# Side-chain replacements in a minibinder against a phage tail protein

Target, a Hyphomicrobiales phage tail protein or one domain of it: MSDTYVGQILAFAGTFAPRGYVLCAGQLLPISQFDVLYNLIGTTYGGDGVNTFAVPDLRSRVPIHQGQGPGLSNYLLGTVAGVENVALISAQIPAHSHLVTVVTGQGSSSVSTPGSATYLADGYQNPPTAAYNYLPYSSSNTQVALAGNTIKTAGGGLPHSNIQPCQAILYCIAIAGVYPSQG

Starting binder, 69 residues: DPIRFPPDFSEEQKRRALEMLERYLREVRGDPDYAFIVANDKLARLDIAVEDLAELRKAVERFLRENPQ

Predicted starting complex, target first:
């Protein structure tokens, strides 16, 4: 088959890296043994640059082209980005409020059944034993807001998954082969 | 010691990882360079840190000498 370039990354459905490759699992390699690959990638993916350098770590990651597309973020070679879990913060929820309004007082129009056309109002009991706790919206009684803690907080802010559908295979980087020339 | 296990590994998990590594090394039938690559790759897949690459290579070479095919 055609020659393989040193530094070429191979998507591989096998269970281990073929001879001439190492896995892209972010491991350190000694420069003295892998100097050809080091000359190509340096410490772009890690290592001390004196005795060691790292290969890319594509475990649980999707590779993207480095650089900046129009209207998009800039990604330098070797950059790691993205998150697997996201939690919403309050700034990410549409603005909303809840107010519980009641009316003061009572009257002959008080009713015992809540409805979409009534307020909660002062309770009153008219013999025999009927209890009346609601006034129609048409009543001229004074409206009063209940304490703000009448409505309790909800939601725990737990993270949710941010992973696209995927299937795991290996990525391997060539340590042997033709050294790629510029041009 | 050339390797460091993740802090949440049980002693049973450590033992199984080392046994698996030794099994892979027995199957390699290769020069020490390839055996080192195999060991380093397998440790990385298990997220086991290699603290000293030179010591790992010596340990692999010692294993191959002590377990000839």
């Amino acid at each position: 088959m055609s020659d393989t370039y040193v530094g070429q990354i191979l998507a591989f459905a096998g269970t281990f890296a073929p001879r001439g490759y190492v896995l892209c699992a972010g491991q350190l390699l000694p420069i003295s043994q892998f100097d050809v690959l080091y000359n190509l990638i340096g410490t772009t993916y890690g290592g001390d640059g004196v005795n060691t350098f790292a290969v890319p770590d594509l475990r649980s990651r999707v590779p993207i082209h480095q650089g900046q597309g129009p209207g998009l973020s800039n990604y330098l070679l070797g950059t790691v980005a993205g998150v697997e879990n996201v939690a919403l913060i309050s700034a990410q929820i549409p603005a909303h409020s809840h107010l519980v309004t009641v009316v003061t007082g009572q009257g002959s129009s008080s009713v015992s059944t809540p409805g979409s056309a009534t307020y909660l109002a002062d309770g009153y009991q008219n013999p025999p034993t009927a209890a009346y706790n609601y006034l129609p919206y048409s009543s001229s009684n004074t409206q009063v807001a209940l304490a703000g803690n009448t409505i309790k907080t909800a939601g725990g802010g737990l993270p949710h998954s941010n992973i696209q559908p995927c299937q795991a295979i290996l990525y391997c980087i060539a340590i042997a082969g033709v050294y790629p020339s510029q041009g | 010691d050339p390797i460091r296990f993740p802090p949440d590994f049980s002693e049973e998990q450590k033992r199984r990882a080392l046994e698996m590594l030794e099994r892979y090394l027995r199957e390699v039938r290769g020069d020490p360079d390839y055996a080192f690559i195999v060991a380093n790759d397998k440790l990385a897949r298990l997220d086991i840190a290699v603290e000293d690459l030179a010591e790992l290579r010596k340990a692999v070479e010692r294993f191959l000498r002590e377990n000839p095919q």

The site lay mostly on target strands (Y21 to L23, L28 to P30, T52 and L170) and loops (T15 to R19, A25, Q27, F34, R59 and I175), with Q33 in a helix. The binder met it mainly through helix 2, helped by the following loop and helix 3. All structures and binding outcomes here came from computation, and none was measured. Each variant was made from, and compared with, the best design up to that point, called the parent sequence.

Variant 1. I37F made the modelled interaction much weaker. In binder helix 2, I37 had packed against target V22 and F34, whereas the phenylalanine variant had no reliable bound pose. Both side chains are hydrophobic, so the larger, flat ring probably fitted this patch poorly. The parent sequence was kept.

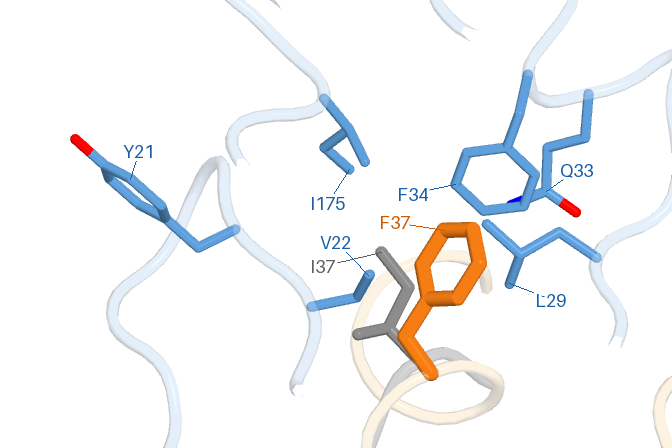
I37F overlaid on the parent pose near target V22 and F34, with the old side chain gray, the new one orange and target residues blue. Dashes in these pictures mark polar contacts in a single prediction; the discussion ignores those that don't recur across predictions.

Variant 2. With Y34E/A44N/R57H, the modelled interaction weakened sharply, and the binder could not be placed with confidence. In helix 2, Y34 had rested against target R19, while A44 had touched target Q27 and hydrogen-bonded through its backbone to target R59. R57, in helix 3, had hydrogen-bonded to target Q33. Loss of the ring, crowding at position 44 or the shorter reach of histidine could each have contributed.

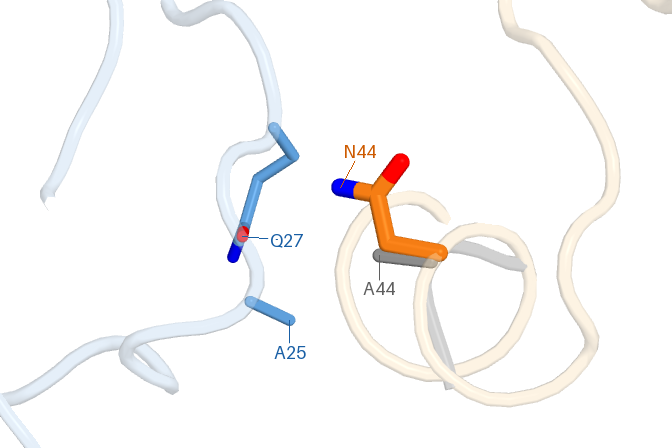
A44N overlaid on the parent pose beside target A25 and Q27.

Variant 3. D41E gave a far weaker modelled interaction. From helix 2, D41 had packed on target V22 and L23 and hydrogen-bonded to both the L23 backbone and Q27. Glutamate kept the charge, yet no convincing pose remained. One extra methylene probably pushed the carboxylate out of register with its partners.

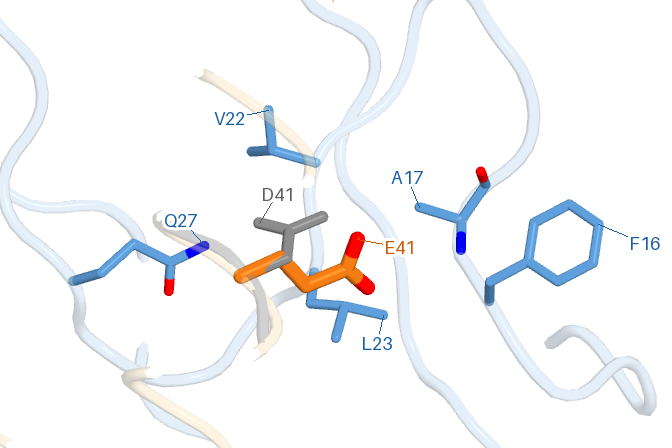
D41E overlaid on the parent pose near target V22, L23 and Q27.

Variant 4. I37Q/D41N/R45F also weakened the modelled interaction greatly, leaving the pose uncertain. It put a polar amide at the hydrophobic position 37 and neutralized position 41. It also removed R45, which had hydrogen-bonded from helix 2 to the backbone of target T15 and packed on target L23. A phenylalanine side chain cannot make that bond, but the three effects could not be separated.

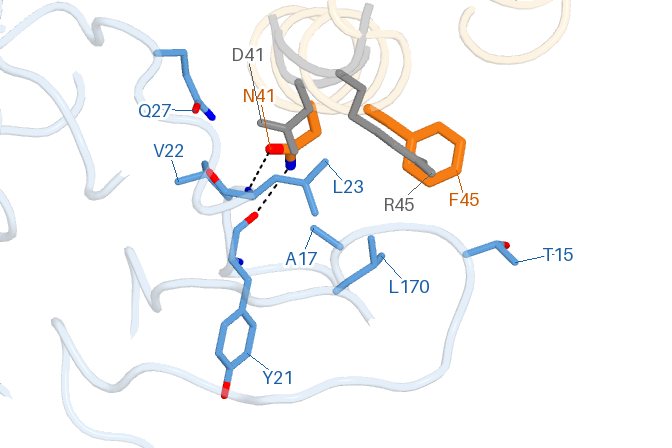
D41N and R45F among target T15, V22, L23 and Q27.

Variant 5. Y24L made the modelled interaction stronger. In helix 1, Y24 had made no lasting target contact, while L24 packed against target F16. Elsewhere, binder Y34 gained a hydrogen bond to the backbone of target A17, and binder F36 added packing on target F34, although the salt bridge from binder D47 to target R59 was lost. The smaller side chain may have let the binder settle a little differently. This variant became the parent sequence.

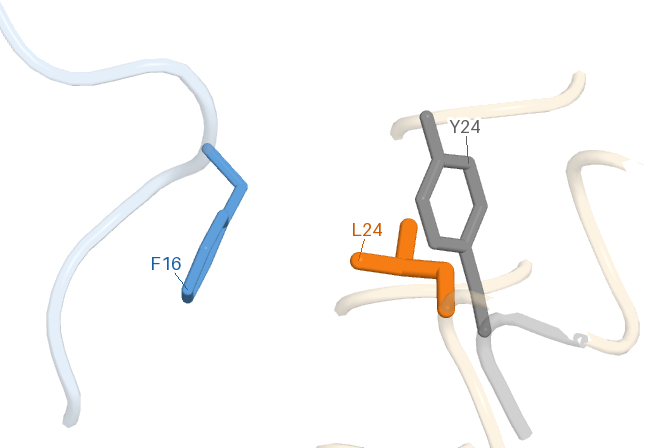
Y24L beside target F16.

Variant 6. The modelled interaction was much weaker with E27R/F36D/L53H, and no dependable pose emerged. Binder E27, in helix 1, had only grazed target F16. F36, in helix 2, had covered target P30 and F34, and L53, in helix 3, had lain against target L28, L29 and P30. Placing charged or polar groups on these greasy surfaces seemed the likeliest cause.

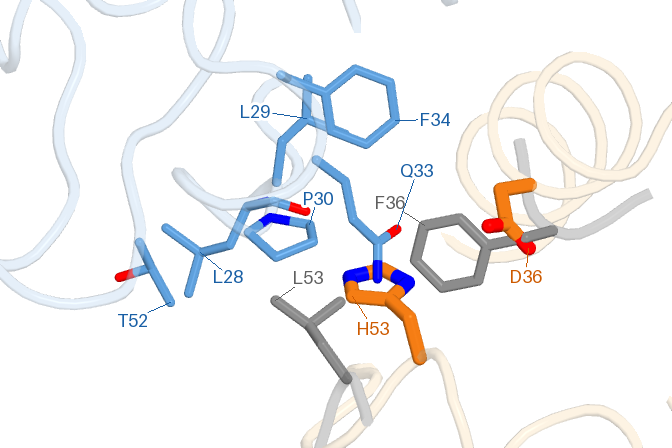
L53H and F36D overlaid on the parent pose near target L28, L29, P30 and F34.

Variant 7. E12A left the modelled interaction essentially unchanged. Neither side chain at this helix 1 position made steady contact with the target, consistent with the neutral result. The replacement was not carried forward.

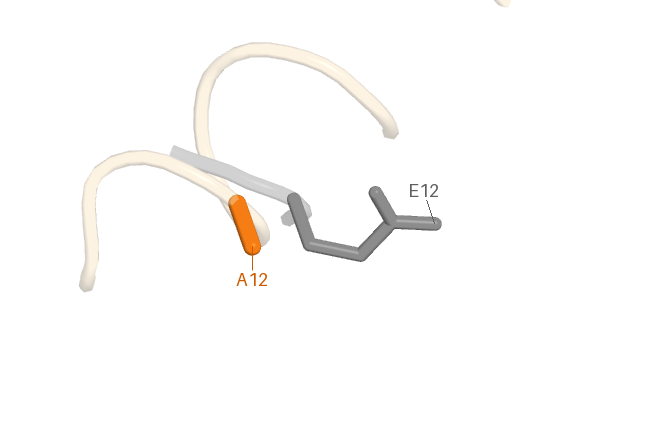
E12A, with no target residue near enough to draw.

Variant 8. N40S/D41E/K42F, all in helix 2, produced a far weaker modelled interaction with no trustworthy pose. N40 had hydrogen-bonded to the backbone of target L28, whereas K42 had no regular partner on the target. D41E had been damaging by itself in variant 3 and may have sufficed here, so little could be learned about the other two.

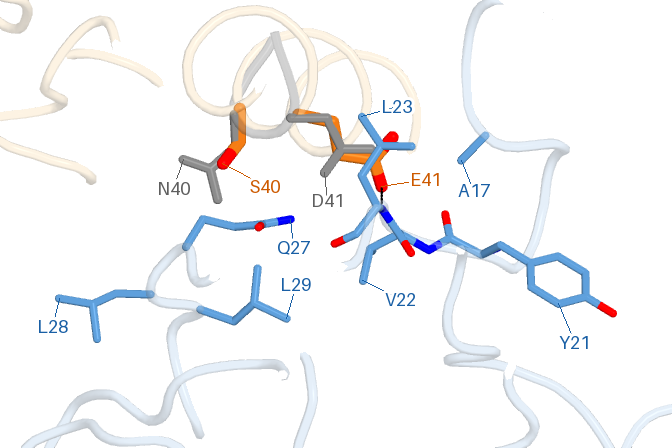
D41E and N40S near target V22, L23, Q27 and L28.

Variant 9. F36L/I37V/R57A weakened the modelled interaction severely. The binder no longer held a well-defined position. The first two replacements stayed hydrophobic but offered less surface to target V22, P30 and F34, and alanine could not supply the hydrogen bond to target Q33. Together with variant 1, this suggested that shape mattered as well as hydrophobicity, though I37V was never tested alone.

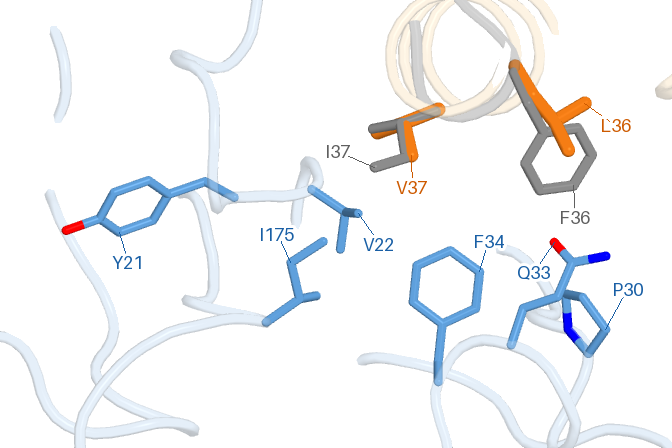
I37V and F36L overlaid on the parent pose near target V22, P30 and F34.

Variant 10. With D1S/G30D/K58A, the modelled interaction grew stronger. Binder position 1, at the chain's start, and position 58, in helix 3, had no steady target contact before or after. In the loop leading into helix 2, G30 had likewise had none, but D30 formed a salt bridge with target R19. This charge pairing was a plausible source of the gain, although it was not isolated. All three replacements entered the parent sequence.

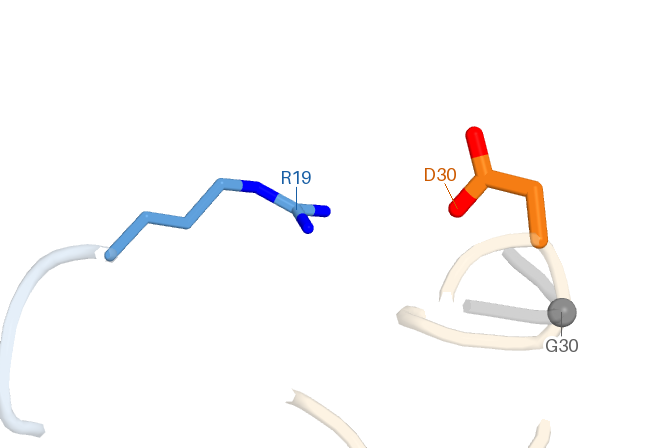
G30D beside target R19.

Variant 11. N40F/A44V/L53I left the modelled interaction much weaker and the placement unresolved. Phenylalanine removed the amide that had bonded to the backbone of target L28. Valine added bulk where A44 sat close to target Q27, and isoleucine moved the branch point of a side chain that had fitted against target L28, L29, P30 and T52. Any of these might have unseated the binder.

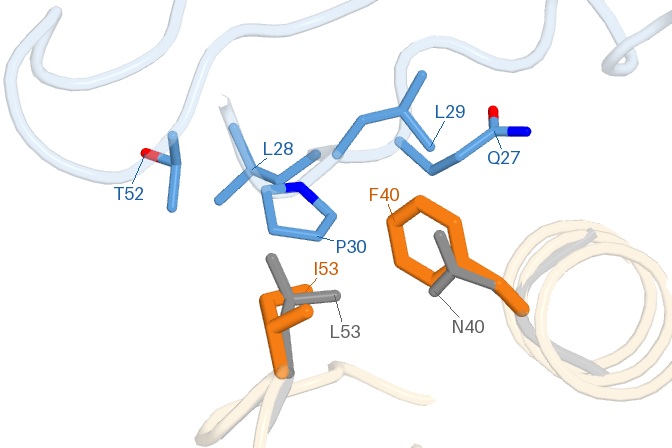
L53I and N40F overlaid on the parent pose near target Q27, L28, L29, P30 and T52.

Variant 12. S1G/N40S/R57K made the modelled interaction weaker, though less drastically. Position 1 stayed free of steady contacts, and K57 preserved the hydrogen bond to target Q33. S40 only brushed target Q27, L28 and L29, without the bond N40 had made to the L28 backbone. Binder Y34 also lost its bond to target A17 and its packing on target P18. Serine was probably too short, but it shared the outcome with two other replacements. The parent sequence stood.

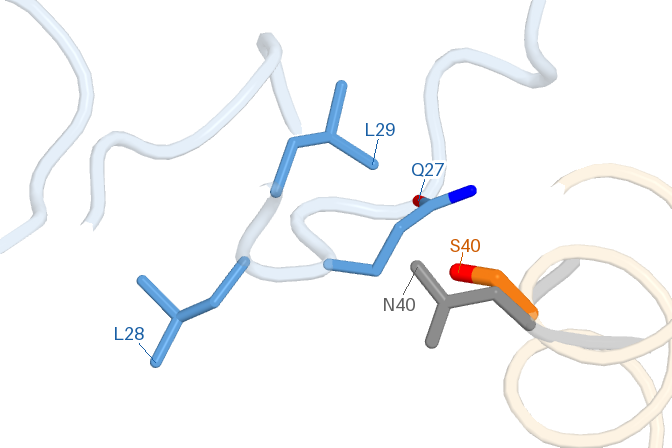
N40S beside target Q27, L28 and L29.

Variant 13. A large weakening of the modelled interaction followed F36H/R45A/R57M, and no credible pose was found. Histidine offered a smaller, more polar ring to target P30 and F34. Neither alanine nor methionine could stand in for the arginines that had hydrogen-bonded to the backbone of target T15 and to target Q33. Which loss mattered most remained unclear.

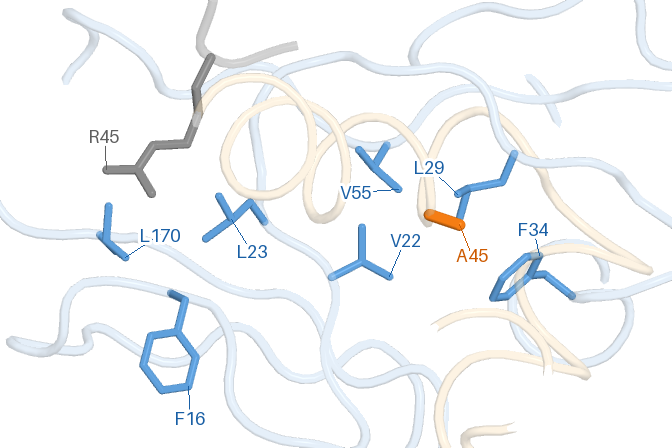
R45A overlaid on the parent pose, with target F16, V22, L23 and L170 among the residues drawn.

Variant 14. K14R/R26L/K42H strengthened the modelled interaction. Positions 14 and 26, in helix 1, and 42, in helix 2, had no persistent target contact in either form. Elsewhere, binder N40 gained packing on target Q27, binder D41 did so on target V22, and the salt bridge from binder D47 to target R59 returned. The contacts did not reveal how the replacements caused this, and the effect was presumably indirect. This variant became the parent sequence.

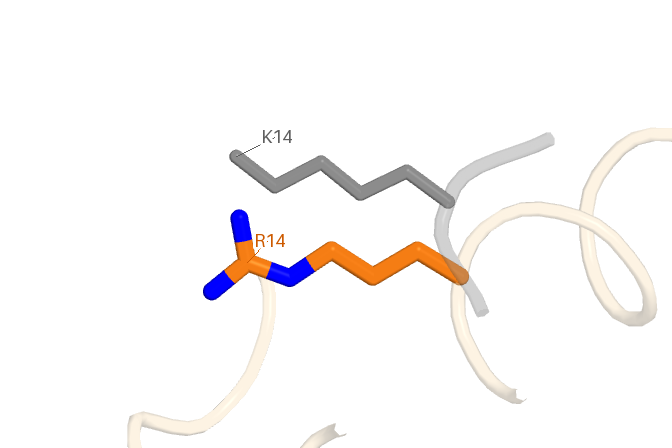
K14R, with no target residue within drawing range.

Variant 15. S1D/L24Y/L64I, which reversed two earlier replacements, left the modelled interaction about the same. Position 1 and position 64, in helix 3, made no steady target contact either way. L24 no longer touched the target consistently in the parent sequence, while Y24 packed on target T15 and F16. Binder V28, Y34 and V38 also reached target F16, but binder N40 lost its packing on target Q27, and binder L53 lost target P30. These shifts may have cancelled, and they suggested that the advantage of L24 depended on context. The variant was not adopted.

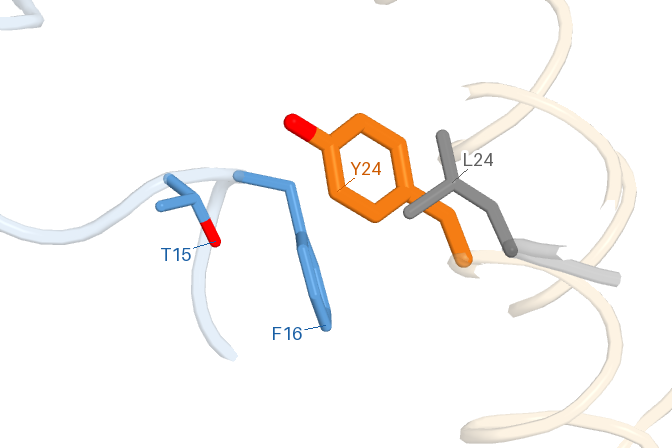
L24Y beside target T15 and F16.

Variant 16. Under I37P/D41G/D47W, the modelled interaction became far weaker, with no reliable pose. Proline and glycine both tend to destabilize helices, and here they displaced two helix 2 side chains that had packed on target V22. Tryptophan at loop position 47 could not form the salt bridge to target R59. The changes at 37 and 41 were the likelier causes, since variant 5 had improved without that bridge.

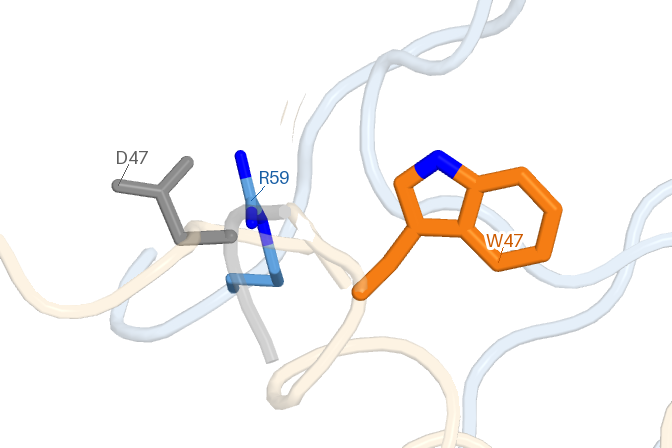
D47W overlaid on the parent pose beside target R59.

The best design was variant 14, carrying D1S/K14R/Y24L/R26L/G30D/K42H/K58A. Its modelled interaction was much stronger than that of the starting binder, and its interface was predicted with confidence.

Final binder: SPIRFPPDFSEEQRRRALEMLERLLLEVRDDPDYAFIVANDHLARLDIAVEDLAELRAAVERFLRENPQ

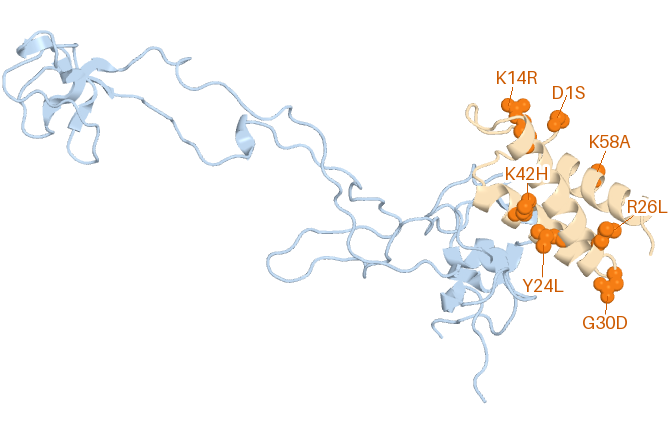
The final complex, with the target pale blue, the binder pale orange and side chains that differ from the start as orange spheres.

For this target, the predictions favored keeping the original contact residues and varying their surroundings. The clearest evidence concerned binder I37, a branched aliphatic side chain on target V22 and F34, and binder D41, a short carboxylate bonded to the target L23 backbone and Q27. Enlarging either alone was predicted to weaken binding greatly.

Evidence for the rest came from combined replacements and contacts. It favored aromatic binder Y34 against target A17 to R19, aromatic F36 on target P30 and F34, leucine at 53 on target L28 to P30, and a small residue at 44 beside target Q27. Hydrogen-bond donors suited binder positions 40, 45 and 57: asparagine for the target L28 backbone, and arginines for the target T15 backbone and Q33. Acidic loop residues complemented target R19 and R59. In the final model, binder D47 paired with R59, and R19 paired with binder D31 rather than D30, so a locally acidic loop may have mattered more than one particular bridge. The predictions argued against polar groups on the hydrophobic patches, altered side-chain length at the backbone hydrogen bonds, and helix breakers in helix 2.